# Shaping a minibinder against a putative ArsR family regulator

The target was a putative ArsR family transcriptional regulator from the Terrabacteria group.

Target sequence: MGDRKFYGGSRLTNAGAADTSGALSVEDVRRARAALEGLDVTSWSGRFELLSDANRLRLLLCLHHAPGICVTDLSVALGMSGTAVSHALRLLRSQGWVSATRDGRSMRYQLADDTVHQLLHSIGATHFHDETPTPGHTHS

Starting minibinder sequence: MSDKEILEKLKEDLEFFKDLREDLKNTDDEEEIYLLLSDVYNMMKESNPEFYEKVQKIKDLKELKKYLDETIKEEIEILEERIKEYEERLQ

Structure prediction before any mutation:
């Protein structure tokens, strides 16, 4: 009876013991699993998928540096039609990454997600790379 | 742009306007209606540049919602006719 269920099914429901079977280092597996539990990989994968479109990324960078910009000015800055900007903004708003604020009859757009804002700061800021200073240049 | 590429863009725009119309039908919130107004304006400003002027004259929110619905309906009809023309050309 239990032989037919030969451990593939595990007669015990102790997933911890079955999960480490065949490991070369139980401690390495434990550390790797802890890293996966500390990060919502599915959510991050979705963010990266949305960020992978070059025009969407360019649009988001514009919002990072010019919050409150309108579609007309976004169109000029990006070299995109108002139609293309509107499609992108509607998608980004539906994901909660961008919000719109009314100014009379026009709308102004800004980043609305702190995680996205931090990612864009990391790639859009010009102040980062202090660890590679220019040696020998004492004037500034 | 090839006729096939134009046809695909027209279908994309048709779906976009259909989604806007559904969202408009499902809201009476002033801020949402103005957001939908902005989306319609940005889609249409090249093809109907007088749209913004006409909208400025509408002060009542119910009238604005009705005008937006009528405007979106007309654009859907135009897009459907153009799609039919391009599909016939590609046969």
């Amino acid at each position: 009876m239990g032989d037919r269920k030969f451990y593939g099914g595990s007669r015990l429901t102790n997933a911890g013991a079955a999960d480490t079977s065949g490991a070369l280092s139980v401690e390495d597996v434990r550390r790797a699993r802890a890293a996966l539990e500390g990060l919502d990989v599915t959510s991050w994968s979705g963010r990266f998928e949305l960020l992978s479109d070059a025009n969407r990324l360019r649009l988001l960078l514009c919002l990072h540096h010019a919050p409150g910009i309108c579609v007309t000015d976004l169109s000029v800055a990006l070299g995109m039609s108002g139609t293309a900007v509107s499609h992108a903004l509607r998608l980004l708003r539906s994901q909660g990454w961008v919000s719109a604020t009314r100014d009379g009859r026009s709308m102004r757009y800004q980043l609305a997600d702190d995680t996205v804002h931090q990612l864009l700061h990391s790639i859009g800021a010009t102040h980062f790379h202090d660890e590679t200073p220019t040696p020998g240049h004492t004037h500034s | 742009m090839s006729d096939k590429e134009i046809l695909e863009k027209l279908k994309e725009d048709l779906e976009f306007f259909k989604d806007l119309r559904e969202d408009l039908k499902n809201t009476d919130d002033e801020e949402e209606i103005y957001l939908l107004l902005s989306d319609v304006y940005n889609m249409m400003k090249e093809s109907n540049p007088e749209f913004y002027e006409k909208v400025q004259k509408i002060k009542d929110l119910k009238e604005l919602k009705k005008y937006l619905d009528e405007t979106i309906k007309e654009e859907i009809e135009i897009l459907e006719e153009r799609i039919k023309e391009y599909e016939e050309r590609l046969q």

Every structure and binding outcome here is a prediction from a modelled interface, not a measurement.

## Binder helix 2 and its surroundings

Step 1 made the change N42→A in binder helix 2. The starting design had no reliable placement on the target, so the asparagine's contacts were unknown. Against that first reference, predicted binding was better.

The binder now took up a defined position, with A42 resting against target V71 and G82. Valine and glycine offer no side-chain partner for an amide, so a compact nonpolar residue probably suited this patch better. This design became the reference.

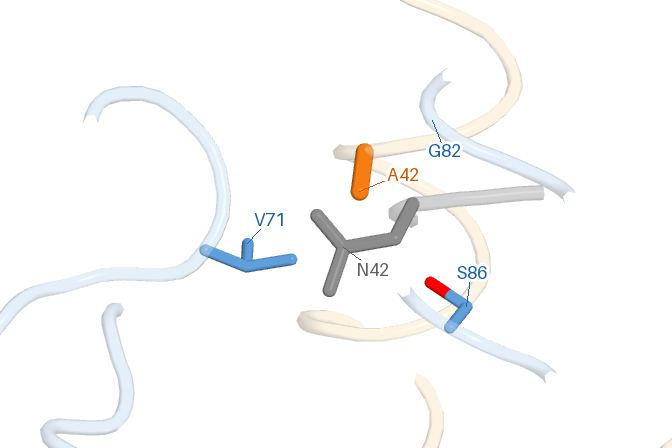
Binder change N42→A beside target V71, G82 and S86, with the old side chain in gray, the new one in orange and target residues in blue. Each close-up shows one of several predicted models, with close polar atoms joined by dashes; the text counts only contacts that most of the models share.

Step 2 tried D39→Y, also in helix 2. The aspartate had formed salt bridges with target R90 and R93, lain against R90 and shared a backbone hydrogen bond with target S86. Incorporating D39→Y was predicted to reduce affinity sharply.

The variant had no dependable docking position. Tyrosine removed the negative charge facing the arginines and added a large ring, and either could have unsettled the interface. D39 stayed.

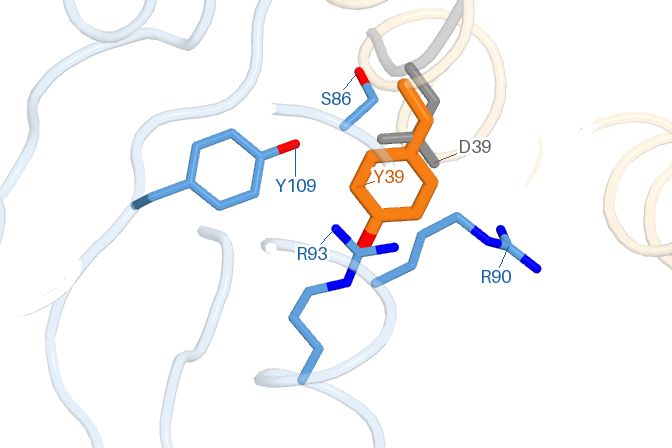
Binder change D39→Y, laid onto the earlier design's pose, with target S86, R90, R93 and Y109.

Step 3 made L64→M in binder helix 4, where the leucine had only grazed target R105. The predicted binding outlook was about neutral.

Methionine made the same marginal contact. Exchanging similar hydrophobic side chains at the fringe of the site probably gave the target little to distinguish, and the reference kept L64.

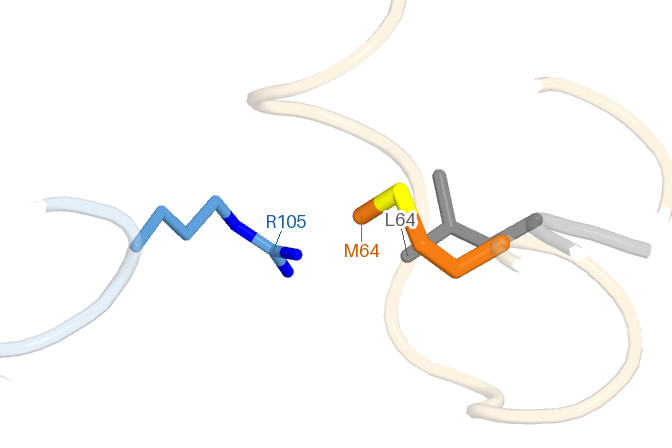
Binder change L64→M with target R105.

Step 4 combined S38→V and A42→M in helix 2. The serine had touched target M107 and hydrogen bonded to target Y109, while the alanine had sat against target V71 and G82. The computed change in binding was a large decrease.

No convincing complex emerged. Valine could not replace the serine's hydrogen bond, and methionine may have been too long for the space at position 42, but their effects could not be separated. Neither was kept.

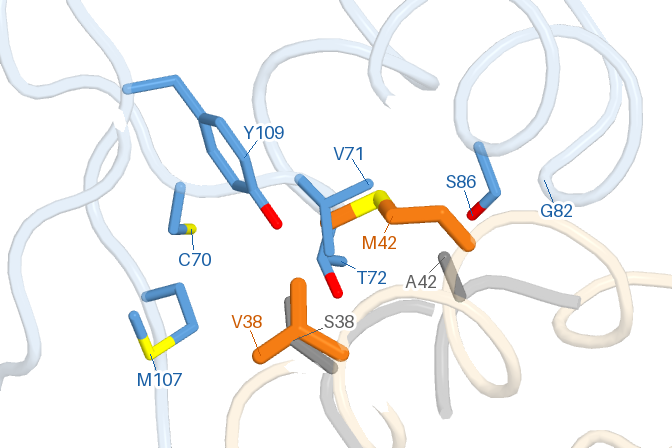
Binder changes S38→V and A42→M, laid onto the earlier design's pose, with target V71, G82, M107 and Y109 among the residues drawn.

Step 5 tried L35→W in helix 2, replacing a leucine that lay against target R93 and M107. Applied to this binder, the change yielded a much looser predicted complex.

The binder could no longer be placed with confidence. Leucine can fit against both methionine and the aliphatic stem of arginine, whereas the broad, rigid indole probably needed more room than they allowed. L35 remained.

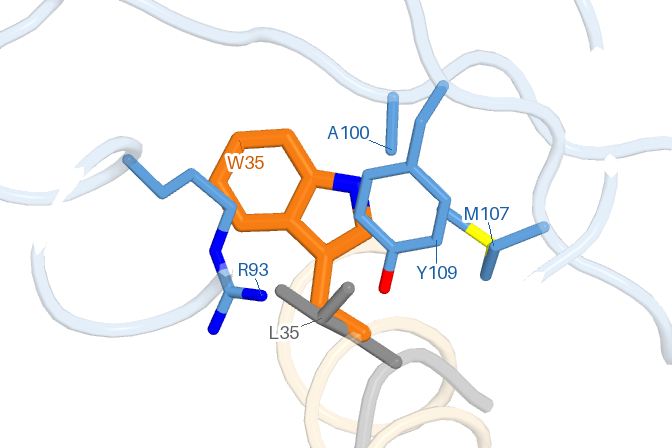
Binder change L35→W with target R93, A100, M107 and Y109.

Step 6 paired D19→T in helix 1 with M43→A in helix 2. The aspartate had scarcely reached target R90, and the methionine had rested on target T83. Predicted binding after these changes was improved.

T19 stayed at the margin of target R90, A43 kept the contact with target T83, and binder F16 now met T83 too. Shortening residue 43 may have let helix 1 settle closer, though neither change was tested alone. Both entered the reference.

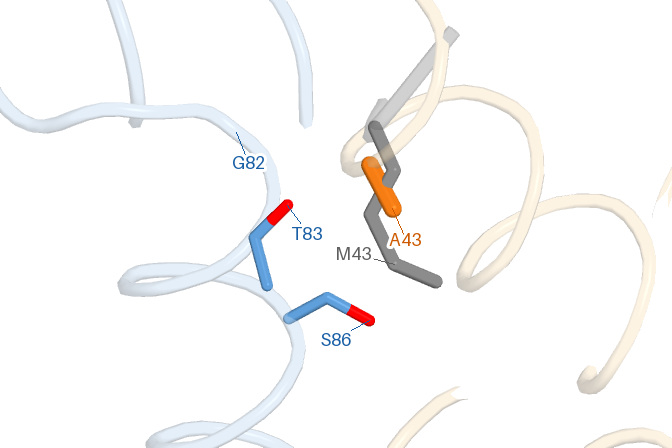
Binder change M43→A with target G82, T83 and S86.

Step 7 made Y34→R, Y41→F and A42→V along helix 2. Y34 had lain against target R102 and R105 and hydrogen bonded to the latter. Y41 had touched target T72, and A42 target V71 and G82. Against the reference, modelled binding was far worse.

The variant lacked a credible bound position. An arginine facing the target's arginines could have been repelled, while phenylalanine lost a hydroxyl and valine added bulk. No single change could be blamed, and all were dropped.

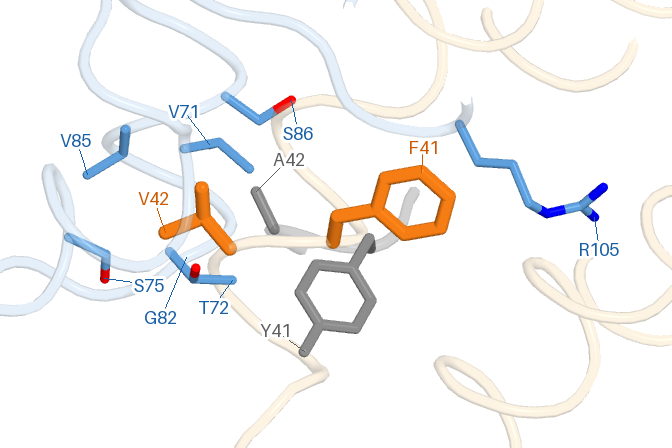
Binder changes Y41→F and A42→V, laid onto the earlier design's pose, with target residues including V71, T72, G82 and S86.

Step 8 made S38→D alone, replacing the helix 2 serine that contacted target M107 and hydrogen bonded to target Y109. Incorporating it was predicted to boost affinity.

Aspartate kept that hydrogen bond and fitted against target V71, M107 and Y109, although binder Y34 lost its hydrogen bond to target R105. The somewhat larger side chain seemed to fill the site better while still offering an acceptor to the tyrosine hydroxyl. D38 was carried forward.

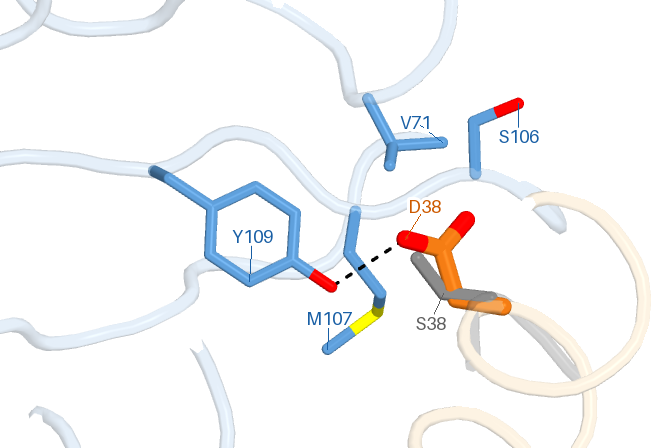
Binder change S38→D with target V71, S106, M107 and Y109.

Step 9 combined A42→V in helix 2 with Y52→L in helix 3. In the reference, A42 touched target V71 and Y52 only brushed target S106. The expected binding outlook was roughly neutral.

V42 contacted target V71 and S86, while L52 found no lasting partner. Binder K9 gained a hydrogen bond to target T83, and binder E31 lost its salt bridge to target R102, so gains and losses may have cancelled. Valine appeared tolerable at position 42 here, which hinted that the tyrosine replacements had mattered in step 7, though the backgrounds differed. The reference was unchanged.

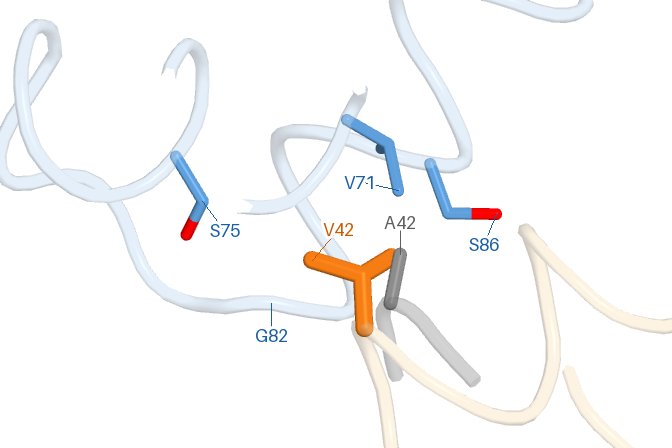
Binder change A42→V with target V71, S75, G82 and S86.

## Binder helix 1 and neighbouring contacts

Step 10 tried L20→Y in helix 1, where leucine had leaned on target R90. The computed change in binding was a decrease.

Tyrosine still touched R90, but binder D39 lost both its packing and its salt bridge with that arginine, while gaining a hydrogen bond to target Y109. Binder F16 also lost contact with R90. The ring had probably disturbed the arrangement around the arginine, and L20 was retained.

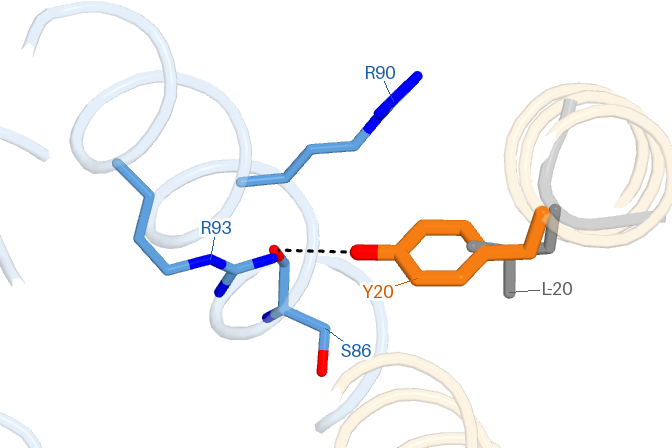
Binder change L20→Y with target S86, R90 and R93.

Step 11 made F16→V in helix 1. The phenylalanine had spread across target T83, S86, H87 and R90. Applied to the reference, this change yielded a binder predicted to hold the target more tightly.

Valine reached only T83 and H87. However, binder K9 gained a hydrogen bond to target T83, binder F17 came against the same threonine, and binder Y34 recovered its hydrogen bond to target R105. Binder A42 lost contact with target V71. The smaller side chain may have let its neighbours seat better, outweighing the contacts it gave up. V16 joined the reference.

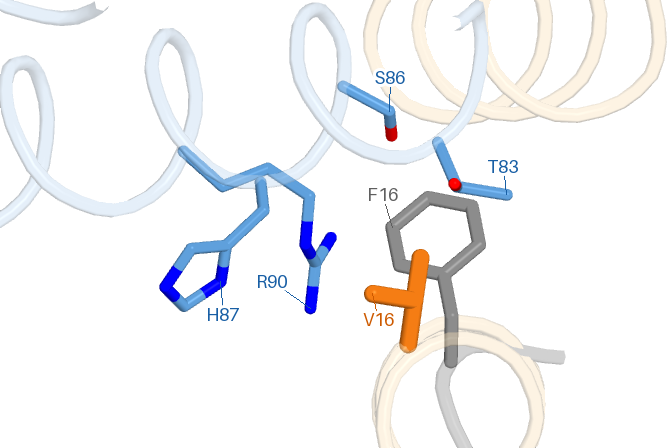
Binder change F16→V with target T83, S86, H87 and R90.

Step 12 combined V16→T, Y34→I and Q56→D, in helices 1, 2 and 3 respectively. V16 had touched target T83 and H87, Y34 had lain against target R102 and R105 with a hydrogen bond to R105, and Q56 had just skimmed R105. Binding after these changes was greatly reduced in the prediction.

T16 kept only T83. I34 touched target R102, R105, S106 and M107 without the hydrogen bond, and D56 remained marginal. The hydrogen bond from binder K9 to target T83 and the salt bridge from binder E31 to target R102 also disappeared. Broader packing at position 34 apparently could not offset these losses, though no change was isolated. None was kept.

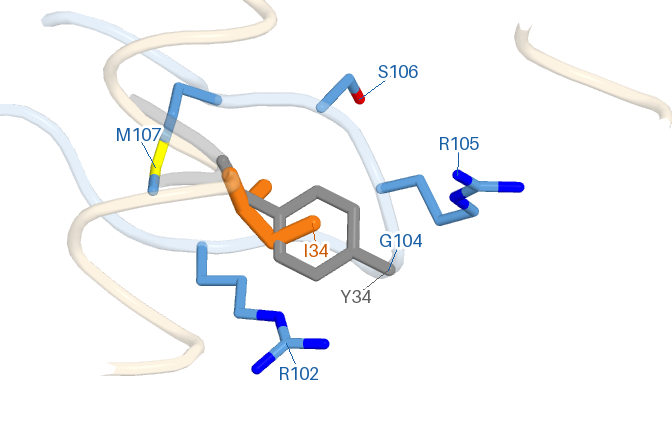
Binder change Y34→I with target R102, G104, R105, S106 and M107.

Step 13 made F17→I and L20→Q in helix 1, with K59→R in a binder loop. F17 had rested on target T83 and L20 on target R90, while K59 had hardly met target R105. Compared with the reference, predicted binding was far worse.

There was no trustworthy placement from which to read contacts. Losing an aromatic ring and making position 20 polar may have weakened the hydrophobic face of helix 1, but a role for the loop change could not be excluded. The reference stood.

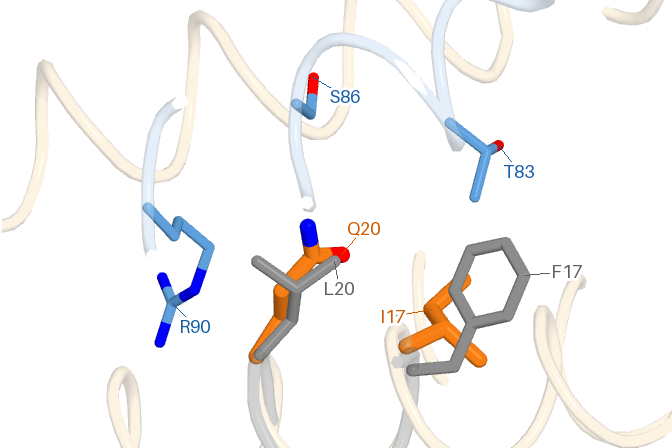
Binder changes F17→I and L20→Q with target T83, S86 and R90.

Step 14 repeated L20→Y, now with valine at binder position 16. The leucine still lay against target R90. Incorporating tyrosine here was predicted to reduce affinity greatly.

Y20 left R90 and made only glancing contact with target T83, S86 and H87. Binder K9 and Y34 lost their hydrogen bonds to target T83 and R105 respectively, and binder A42 traded target S86 for V71. Such scattered effects suggested that the ring shifted the binder's seating. A smaller neighbour had not rescued tyrosine, and L20 stayed.

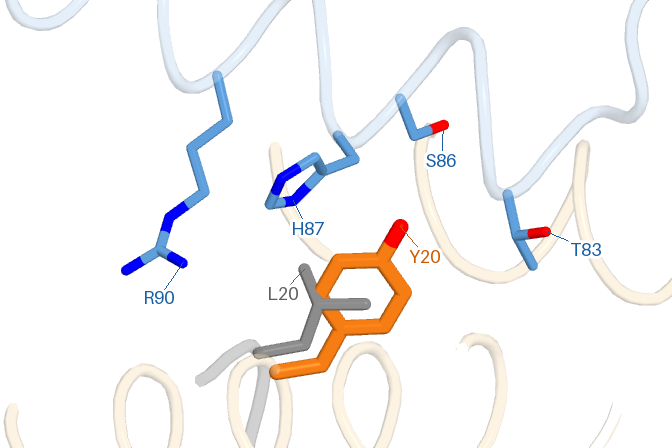
Binder change L20→Y with target T83, S86, H87 and R90.

## Around the target's arginines

Step 15 combined L20→M in helix 1 with E31→F and D39→E in helix 2. L20 had touched target R90, and E31 had formed a salt bridge with target R102. D39 had bridged to target R90 and R93, alongside its packing on R90 and backbone hydrogen bond with target S86. The modelled binding outlook was negative.

M20 still met R90, and F31 lay against target R102 and M107 with no charge to pair. E39 kept the aspartate's contacts except the bridge to R93. At target T83, binder K9 and D13 lost their hydrogen bonds and binder F17 lost contact. The missing polar interactions plausibly explained the decline, although the cost could not be divided among the changes. All were discarded.

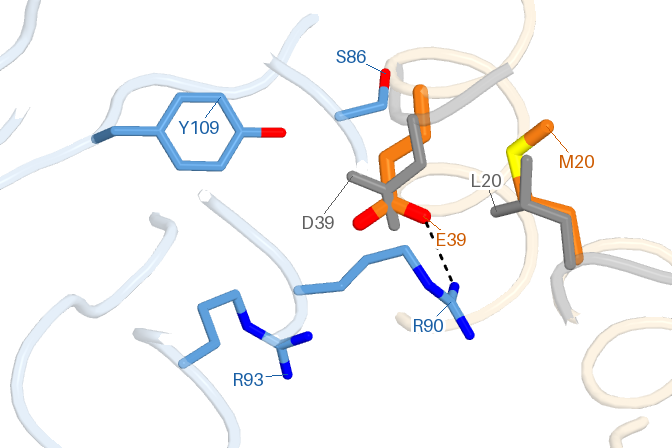
Binder changes L20→M and D39→E with target S86, R90, R93 and Y109.

Step 16 made T19→D in helix 1, with Y52→E and Q56→Y in helix 3. The old residues had been only in faint contact with target R90, S106 and R105 respectively. The computed change in binding was an increase.

D19 remained peripheral and E52 had no persistent target contact, but Y56 settled against target R105, and binder Y41 gained a hydrogen bond to target T72. An aromatic ring can pair well with arginine, and the added negative charge may have suited this arginine-rich surface. The gain belonged to the set, and all three changes were kept.

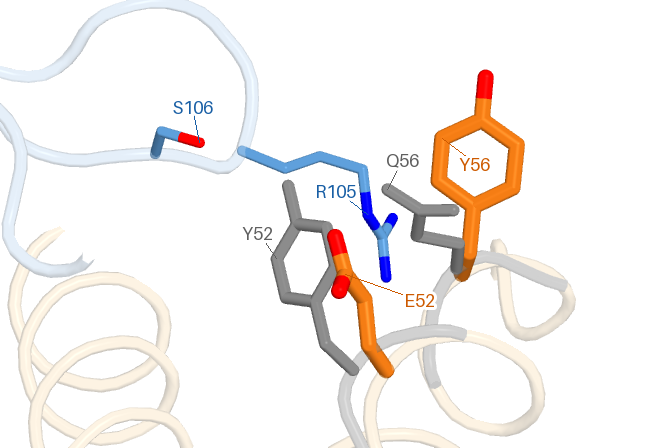
Binder changes Y52→E and Q56→Y with target R105 and S106.

## The whole interface

The design from step 16 was the best overall, with a confidently modelled interface and far better predicted binding than the start. It carried F16→V, S38→D, N42→A, M43→A, Y52→E and Q56→Y, while position 19 had returned to aspartate.

Final sequence: MSDKEILEKLKEDLEVFKDLREDLKNTDDEEEIYLLLDDVYAAMKESNPEFEEKVYKIKDLKELKKYLDETIKEEIEILEERIKEYEERLQ

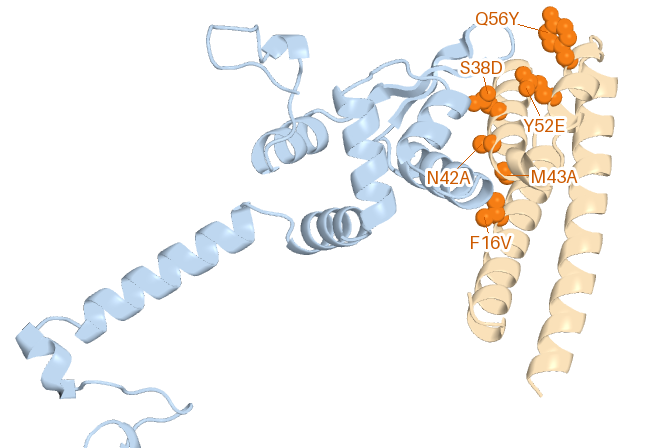
The whole final complex, with the target in pale blue, the binder in pale orange and side chains that differ from the start as orange spheres.

The predictions favored an interface carried by binder helix 2, with acidic side chains facing the target's arginines. Binder D39 paired with target R90 and R93, and binder E30 and E31 with target R102, while D23 from helix 1 also reached R90. Aspartate suited binder position 38, where it hydrogen bonded to target Y109. Leucines suited binder positions 20 and 35, against target R90 and R93, and the best design placed tyrosines 34 and 56 against target R105.

Near target G82 to H87, the predictions favored compact nonpolar residues: valine at binder position 16 and alanine at 42 and 43. Around them, binder K9 and D13 hydrogen bonded to target T83, F17 rested on it, and binder Y41 hydrogen bonded to target T72. Support for A43 and Y56 came only from combined changes, and K9, D13, D23 and E30 were never varied.

The clearest things to avoid, by these predictions, were large aromatic residues at binder positions 20, 35 and 39. Combinations that removed the hydrogen-bonding group at 34 or 38, or the charge at 31, also fared poorly, even where a replacement touched more of the target.